Engineer: The target is an MmpS family membrane protein from Streptomyces.

Target sequence: MYGVLDSEGKDSAKEPRVPTAEVTYEVTGTGAADITYQARGKTGKSITVDAAALPWRKTVEVPLGTEPLVSITLGEKGGQLRCALGIRGKHVQSATAAGKFGRATCSGELAAEEAR

Starting minibinder sequence: MTREEILDIIEQSEDNMAFYSDDLKVYKRNFRILLPKVTSGESMEALMEIKREILLGEGKYNMHKMMKEMMEAML

In silico complex, binder last:
């Protein structure tokens, strides 16, 4: 409700205490996909999407020093999924899950020293 | 360490705990579904991979929980 303090520091402005990077999670393929991903926020919640519509894409802010993570999981009927992780618009990693209950995780590193 | 730095690490640990907790729910559900249906070397291999992921995820969750508790003790 009171996110209307429309000066700096309280909502959409950059947060200088802990620098962040923009991270994009992408999931493509066939089959029922359960997706769990690290969501940015001071509230600190992961988000699970059951039977996500593919292709699926989500862009979040991740603090430097924190690991961006997305996990994809196929159901009993199998299929083939691919996750892809991008940091600041640059592709970092992809991984493939295949078959019944196939899984994959895409993760990156946002080391504090990386932006020296 | 400053108090702010300690609080930031606690939040990061809680975020990671939440991620692994949610991820584990999926793996444990899938383990439960697959276990009674194992009929081949391929399905046994799939079951064992799910178990490996569960053990790894539990380890990751516990690591972040220990980090959180250690930081809380420093406040």
């Amino acid at each position: 409700m009171y996110g209307v303090l429309d000066s700096e520091g309280k909502d959409s402005a950059k947060e200088p205490r802990v620098p962040t990077a923009e991270v994009t999670y992408e999931v493509t393929g066939t089959g029922a996909a359960d997706i769990t991903y690290q969501a940015r926020g001071k509230t600190g919640k992961s988000i699970t999407v059951d039977a996500a519509a593919l292709p699926w894409r989500k862009t979040v802010e991740v603090p430097l020093g924190t690991e961006p993570l997305v996990s994809i999981t196929l159901g009993e009927k199998g299929g083939q999924l691919r996750c892809a992780l991008g940091i600041r618009g640059k592709h970092v990693q992809s991984a493939t899950a295949a078959g019944k209950f196939g899984r994959a995780t895409c993760s990156g590193e946002l080391a504090a020293e990386e932006a020296r | 360490m400053t108090r702010e730095e300690i609080l930031d690490i606690i939040e990061q640990s809680e975020d990671n705990m939440a991620f692994y907790s949610d991820d584990l729910k999926v793996y444990k559900r899938n383990f439960r579904i697959l276990l009674p249906k194992v009929t081949s070397g391929e399905s046994m291999e799939a079951l064992m991979e799910i178990k490996r992921e569960i053990l790894l995820g539990e380890g990751k969750y516990n690591m972040h929980k220990m980090m959180k508790e250690m930081m809380e003790a420093m406040l």

Analyst: All structures and binding effects here are predicted, not measured.

Engineer: What does V to L at position 26, in the binder's first helix, do?

Analyst: Predicted binding is much weaker, so the starting design remains the current lead. V26 rests against T73 on a target strand, and the mutant has no reliable placement. The longer leucine may not fit there.

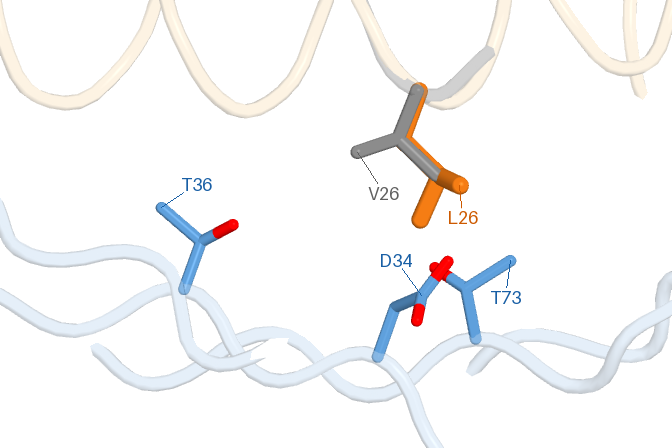
V to L at 26, overlaid on the earlier pose, with the old side chain gray, the new one orange, and target D34, T36 and T73 blue. These views use one predicted model apiece and draw its polar contacts as dashes; some don't hold up in repeat predictions, and the text doesn't count them.

Engineer: What about D to N at position 22 with R to Y at 29?

Analyst: The predicted effect is strongly negative. In the current lead, D22 hydrogen-bonds to target S46 and R29 forms a salt bridge with target D34. The mutant's placement is uncertain, and neither change can be blamed alone.

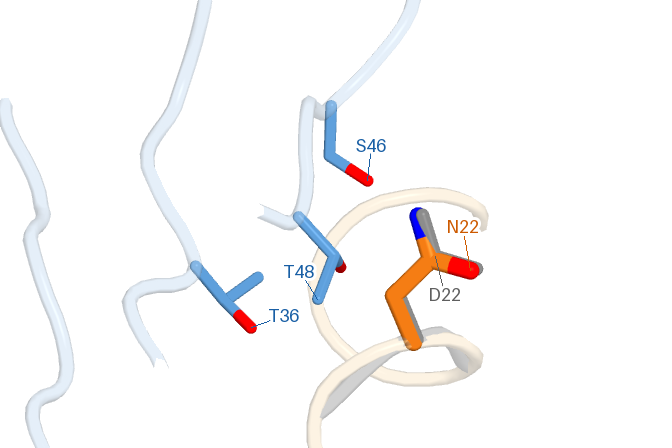
D to N at 22, overlaid on the earlier pose, with target T36, S46 and T48.

Engineer: And E to D at position 53, in the second helix?

Analyst: Predicted binding is stronger, and this becomes the current lead. Both acids lie against target R103 and form a salt bridge with it, so the contacts don't explain the gain. Perhaps the shorter aspartate gives up less freedom on pairing.

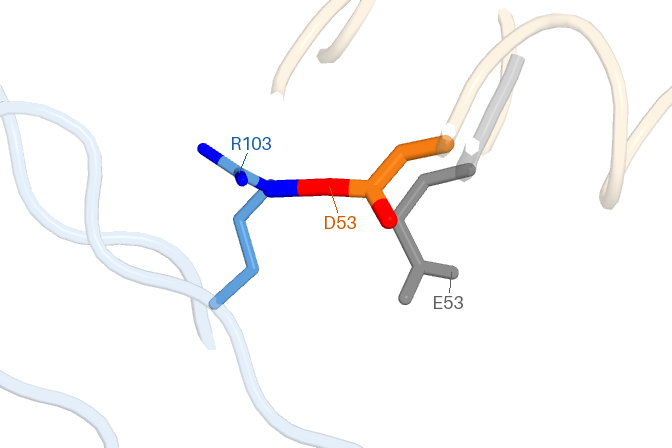
E to D at 53, with target R103.

Engineer: On that same helix, how does E to S at position 49 fare?

Analyst: Predicted binding is about the same, so E49 stays. Serine keeps a backbone hydrogen bond with target R103 and replaces the salt bridge with another hydrogen bond, apparently an even trade.

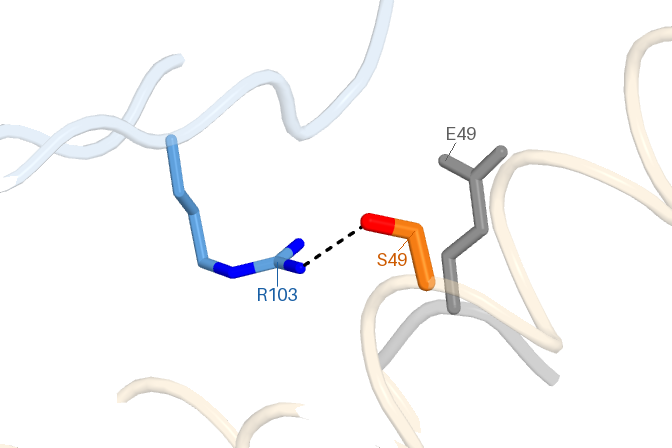
E to S at 49, beside target R103.

Engineer: What happens with Q to L at position 12 and D to E at 53?

Analyst: Predicted binding is far weaker. The current lead's Q12 touches target G65 and its D53 pairs with target R103, but the mutant finds no dependable pose. Undoing the gain at 53 probably contributes, while leucine's share is unclear.

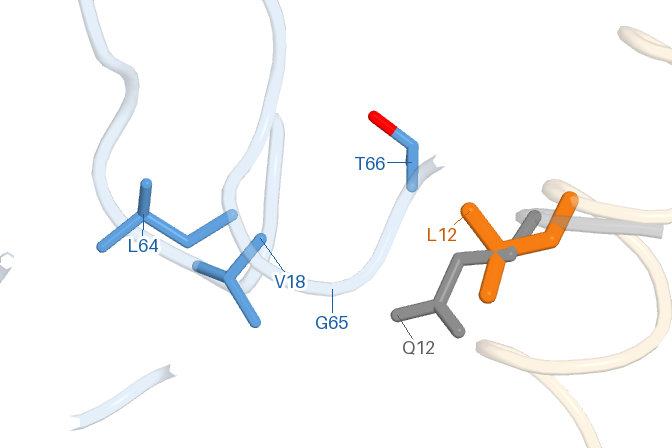
Q to L at 12, with target V18, L64, G65 and T66.

Engineer: And Y to N at position 27, in the first helix?

Analyst: The predicted effect is negative. Tyrosine hydrogen-bonds to target S71 and lies against target R103, whereas asparagine touches and hydrogen-bonds to R103 only. Binder D23 also switches from S71 to R103. Losing the ring or the S71 bonds may explain the cost.

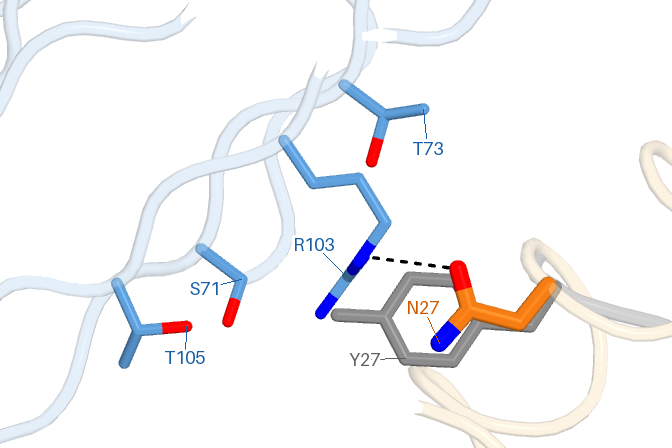
Y to N at 27, with target S71, T73, R103 and T105.

Engineer: How about V to Q at position 26?

Analyst: Predicted binding is weaker. Valine's contact with target T73 disappears, and glutamine only grazes target D34, T36, T48 and D50. Together with the leucine mutant, this suggests the spot suits a compact side chain.

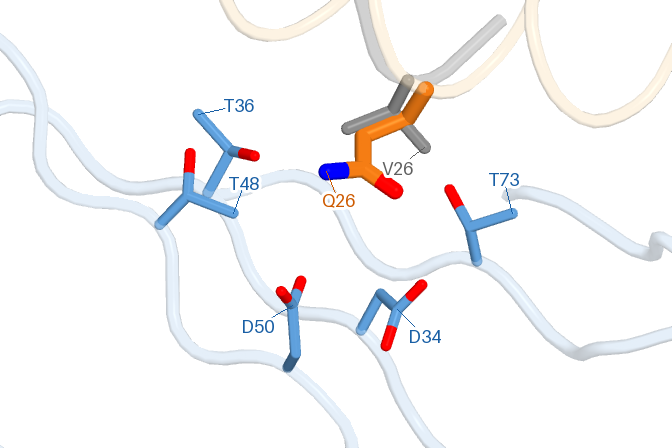
V to Q at 26, with target D34, T36, T48, D50 and T73.

Engineer: What does D to H at position 23 do?

Analyst: It has a negative predicted effect. Both residues hydrogen-bond to S71 on a target strand, and binder K37 gains packing against target E76, so the contacts leave the decline unexplained.

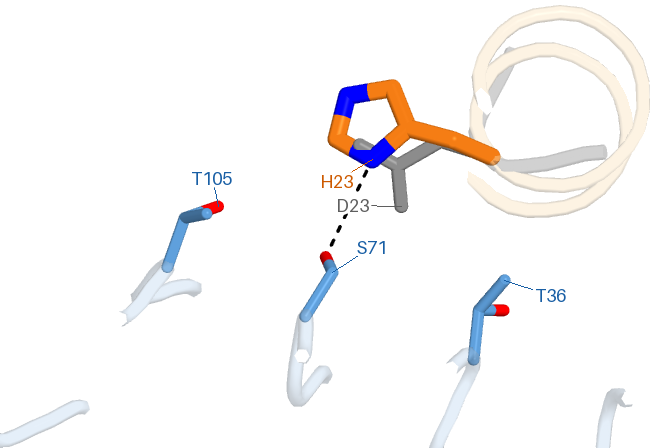
D to H at 23, with target T36, S71 and T105.

Engineer: And Q to D at position 12?

Analyst: Predicted binding is much stronger, making this the current lead. Where glutamine touches target G65, aspartate forms a salt bridge with target R40 and rests against T66. Binder D15 also gains salt bridges with target R40 and K45. Two acids a helical turn apart seem to complement these basic loop residues.

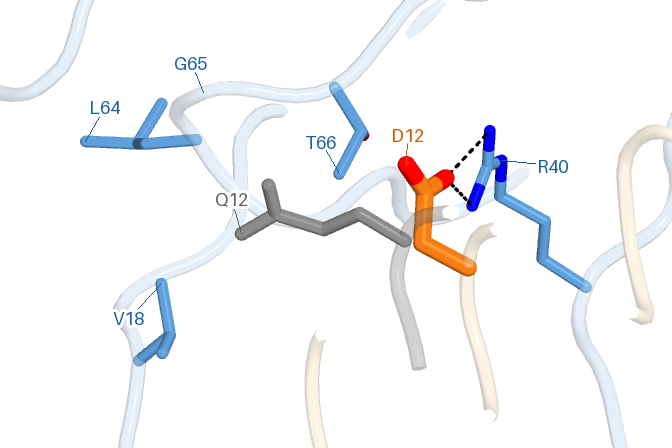
Q to D at 12, with target V18, R40, L64, G65 and T66.

Engineer: What about E to S at position 14 with R to A at 29?

Analyst: The predicted effect is large and negative, with no reliable pose. The changes remove two salt bridges, binder E14 to target K45 and binder R29 to target D34, and their costs can't be separated.

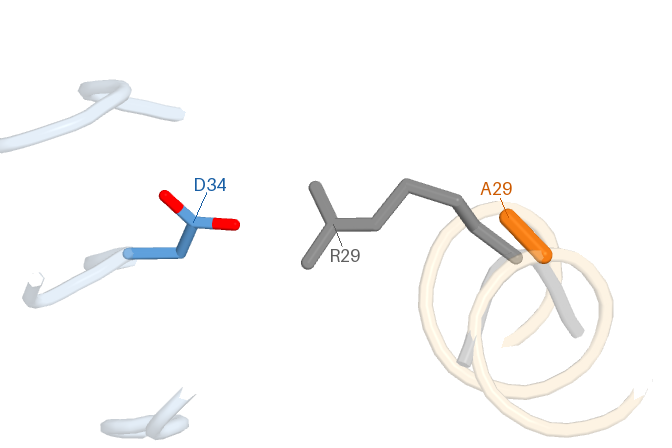
R to A at 29, overlaid on the earlier pose, with target D34.

Engineer: Early in the first helix, how does D to F at position 8 fare?

Analyst: The predicted effect is roughly neutral, and the current lead stands. A salt bridge with target R17 gives way to packing against target V18, P63 and T66. The new nonpolar contact plausibly offsets the lost charge pair.

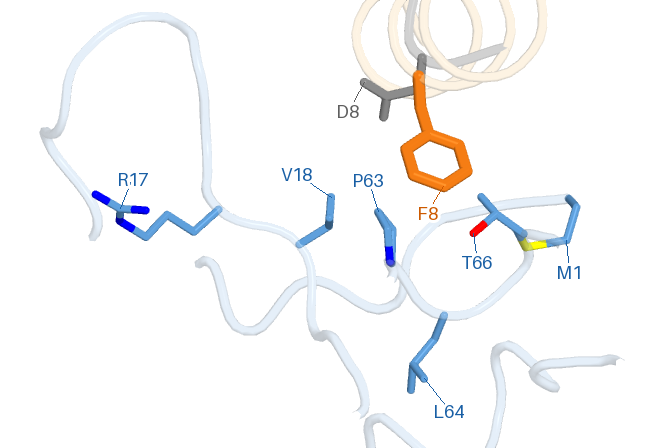
D to F at 8, with target M1, R17, V18, P63, L64 and T66.

Engineer: And D to W at position 8 with F to H at 19?

Analyst: Predicted binding is far weaker. Tryptophan touches target T66 instead of pairing with R17. Histidine keeps phenylalanine's contacts with target T36, Y37, Q38 and L69, loses V70, and hydrogen-bonds to S71. A polar ring may suit this strand surface poorly, though neither change is isolated.

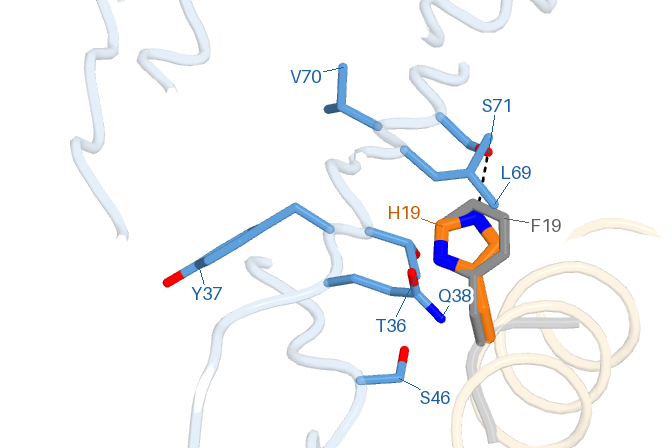
F to H at 19, with target T36, Y37, Q38, S46, L69, V70 and S71.

Engineer: What does E to S at position 49 do now that the binder carries D12?

Analyst: Predicted binding is again essentially unchanged, and E49 stays. This time serine makes no lasting target contact, so glutamate's salt bridge with target R103 looks dispensable.

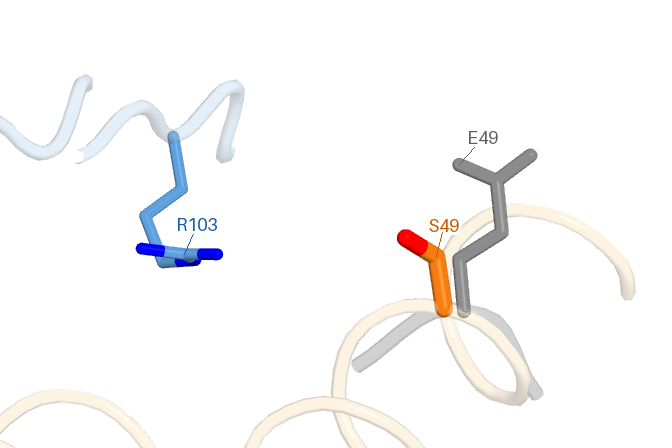
E to S at 49, with target R103.

Engineer: How about R to E at position 29?

Analyst: The predicted effect is strongly negative, and the binder can't be placed with confidence. Arginine pairs with target D34, which would probably repel glutamate. This single change points to a need for positive charge here.

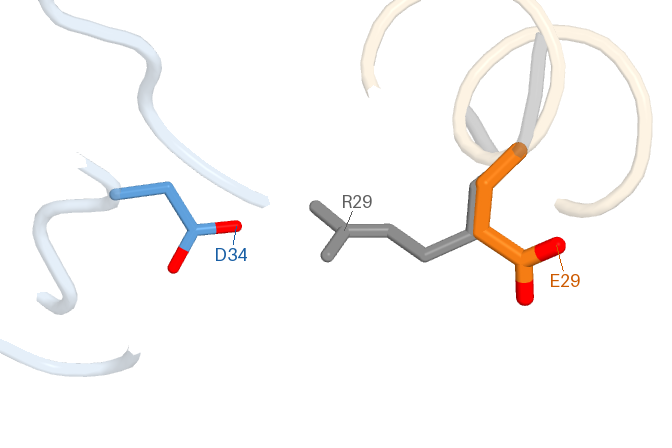
R to E at 29, overlaid on the earlier pose, with target D34.

Engineer: And Y to V at position 20?

Analyst: Predicted binding is much weaker. Tyrosine leans on target L69, while valine, presumably too short, holds no stable contact. Binder D12 and A18 also lose their packing against target T66 and K45, respectively.

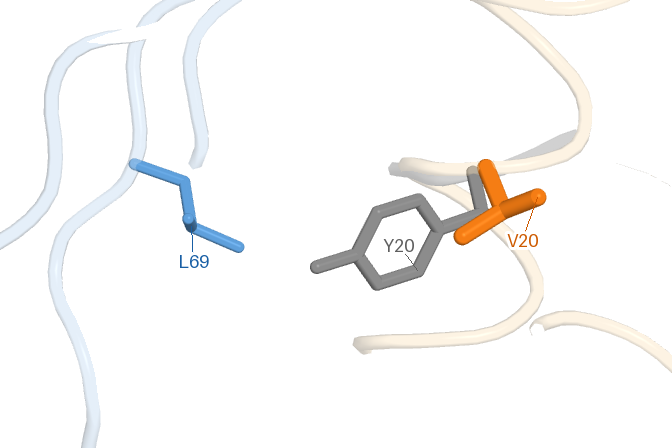
Y to V at 20, with target L69.

Engineer: What happens with F to A at position 19 and Y to F at 27?

Analyst: That mutant has a large negative predicted effect and no trustworthy pose. In the current lead, F19 spans the target's strands and Y27 rests on target R103. Removing a whole ring seems costlier than removing a hydroxyl, but the pair can't establish that.

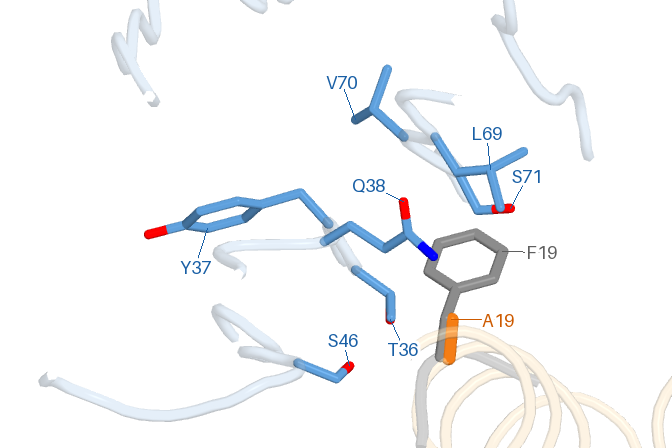
F to A at 19, overlaid on the earlier pose, with target T36, Y37, Q38, S46, L69, V70 and S71.

Engineer: What about D to Y at position 15?

Analyst: Predicted binding is far weaker. Tyrosine still touches target R40 and K45 but loses aspartate's salt bridges to both, suggesting that packing can't substitute for charge here.

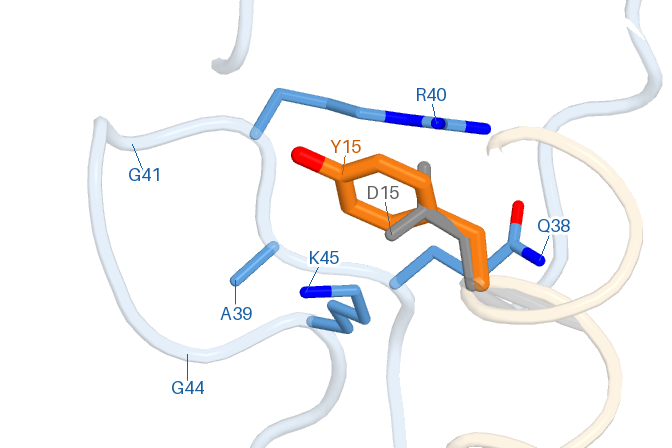
D to Y at 15, with target Q38, A39, R40, G41, G44 and K45.

Engineer: And D to F at position 8 with D to L at 23?

Analyst: The predicted effect is positive, and both changes enter the current lead. F8 again trades target R17 for V18, P63 and T66. Leucine replaces a hydrogen bond to target S71 with packing against T36 and S71, and binder N30 gains a hydrogen bond to target L74's backbone. Since F8 alone is neutral, leucine's nonpolar fit probably supplies the gain, possibly in concert with F8.

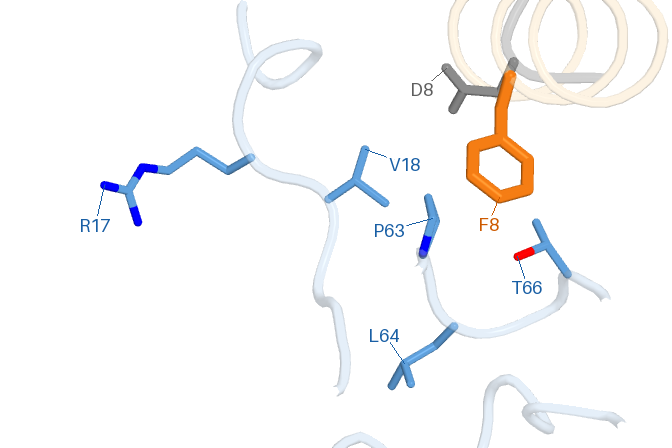
D to F at 8, with target R17, V18, P63, L64 and T66.

Engineer: How about E to M at position 4 with I to H at 33?

Analyst: Predicted binding is about level, so neither is kept. E4 has no lasting contact, and methionine only brushes target E15. Histidine keeps isoleucine's contact with target F101 and adds a hydrogen bond to target E76, but binder N30 loses its bond to target L74, perhaps cancelling any benefit.

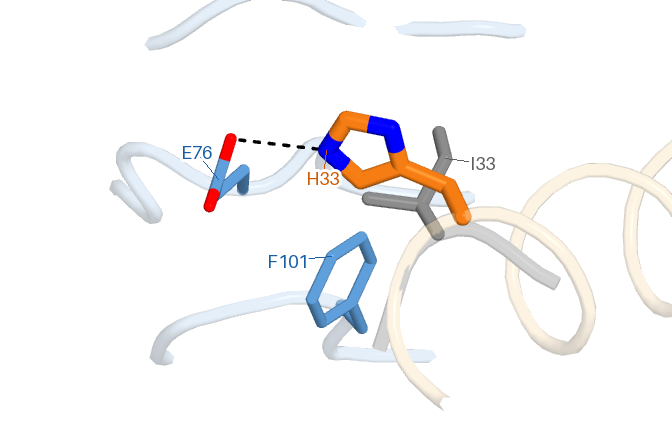
I to H at 33, with target E76 and F101.

Engineer: Which design comes out best overall?

Analyst: The one with D to F at 8, Q to D at 12, D to L at 23 and E to D at 53. Its predicted binding is much stronger than the starting design's, and its interface is modelled with confidence.

Its sequence: MTREEILFIIEDSEDNMAFYSDLLKVYKRNFRILLPKVTSGESMEALMEIKRDILLGEGKYNMHKMMKEMMEAML

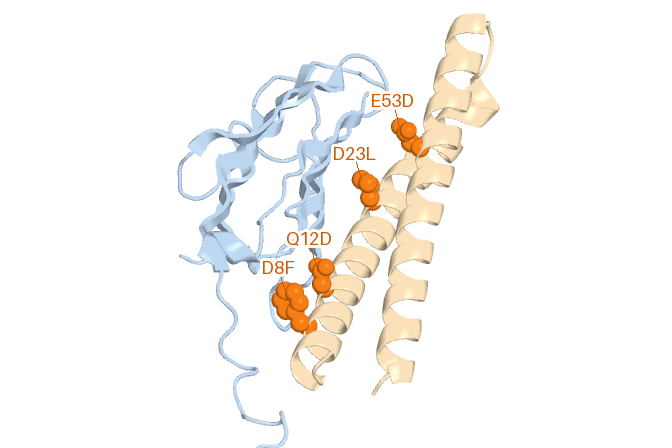
The whole complex, with the target pale blue, the binder pale orange, and side chains that differ from the start as orange spheres.

Engineer: So what does this target want from a binder?

Analyst: The predictions favor a helix that lays nonpolar and aromatic side chains across the target's strands, flanked by matching charges. In the middle, that means binder F19 and Y20 at target L69, leucine at 23 against target T36 and S71, compact valine at 26 on target T73, and tyrosine at 27 against target R103. Binder N30, I33, L34 and I50 gather around target F101, though their individual worth is unresolved.

For charge, they favor aspartates at 12 and 15 facing the target's R40 and K45 patch, arginine at 29 for target D34, and aspartate over glutamate at 53 for target R103. Positions 4, 8, 33 and 49 show some tolerance. The predictions disfavor lengthening 26, shrinking the aromatics, placing histidine at 23, or removing the charge at 15 or 29.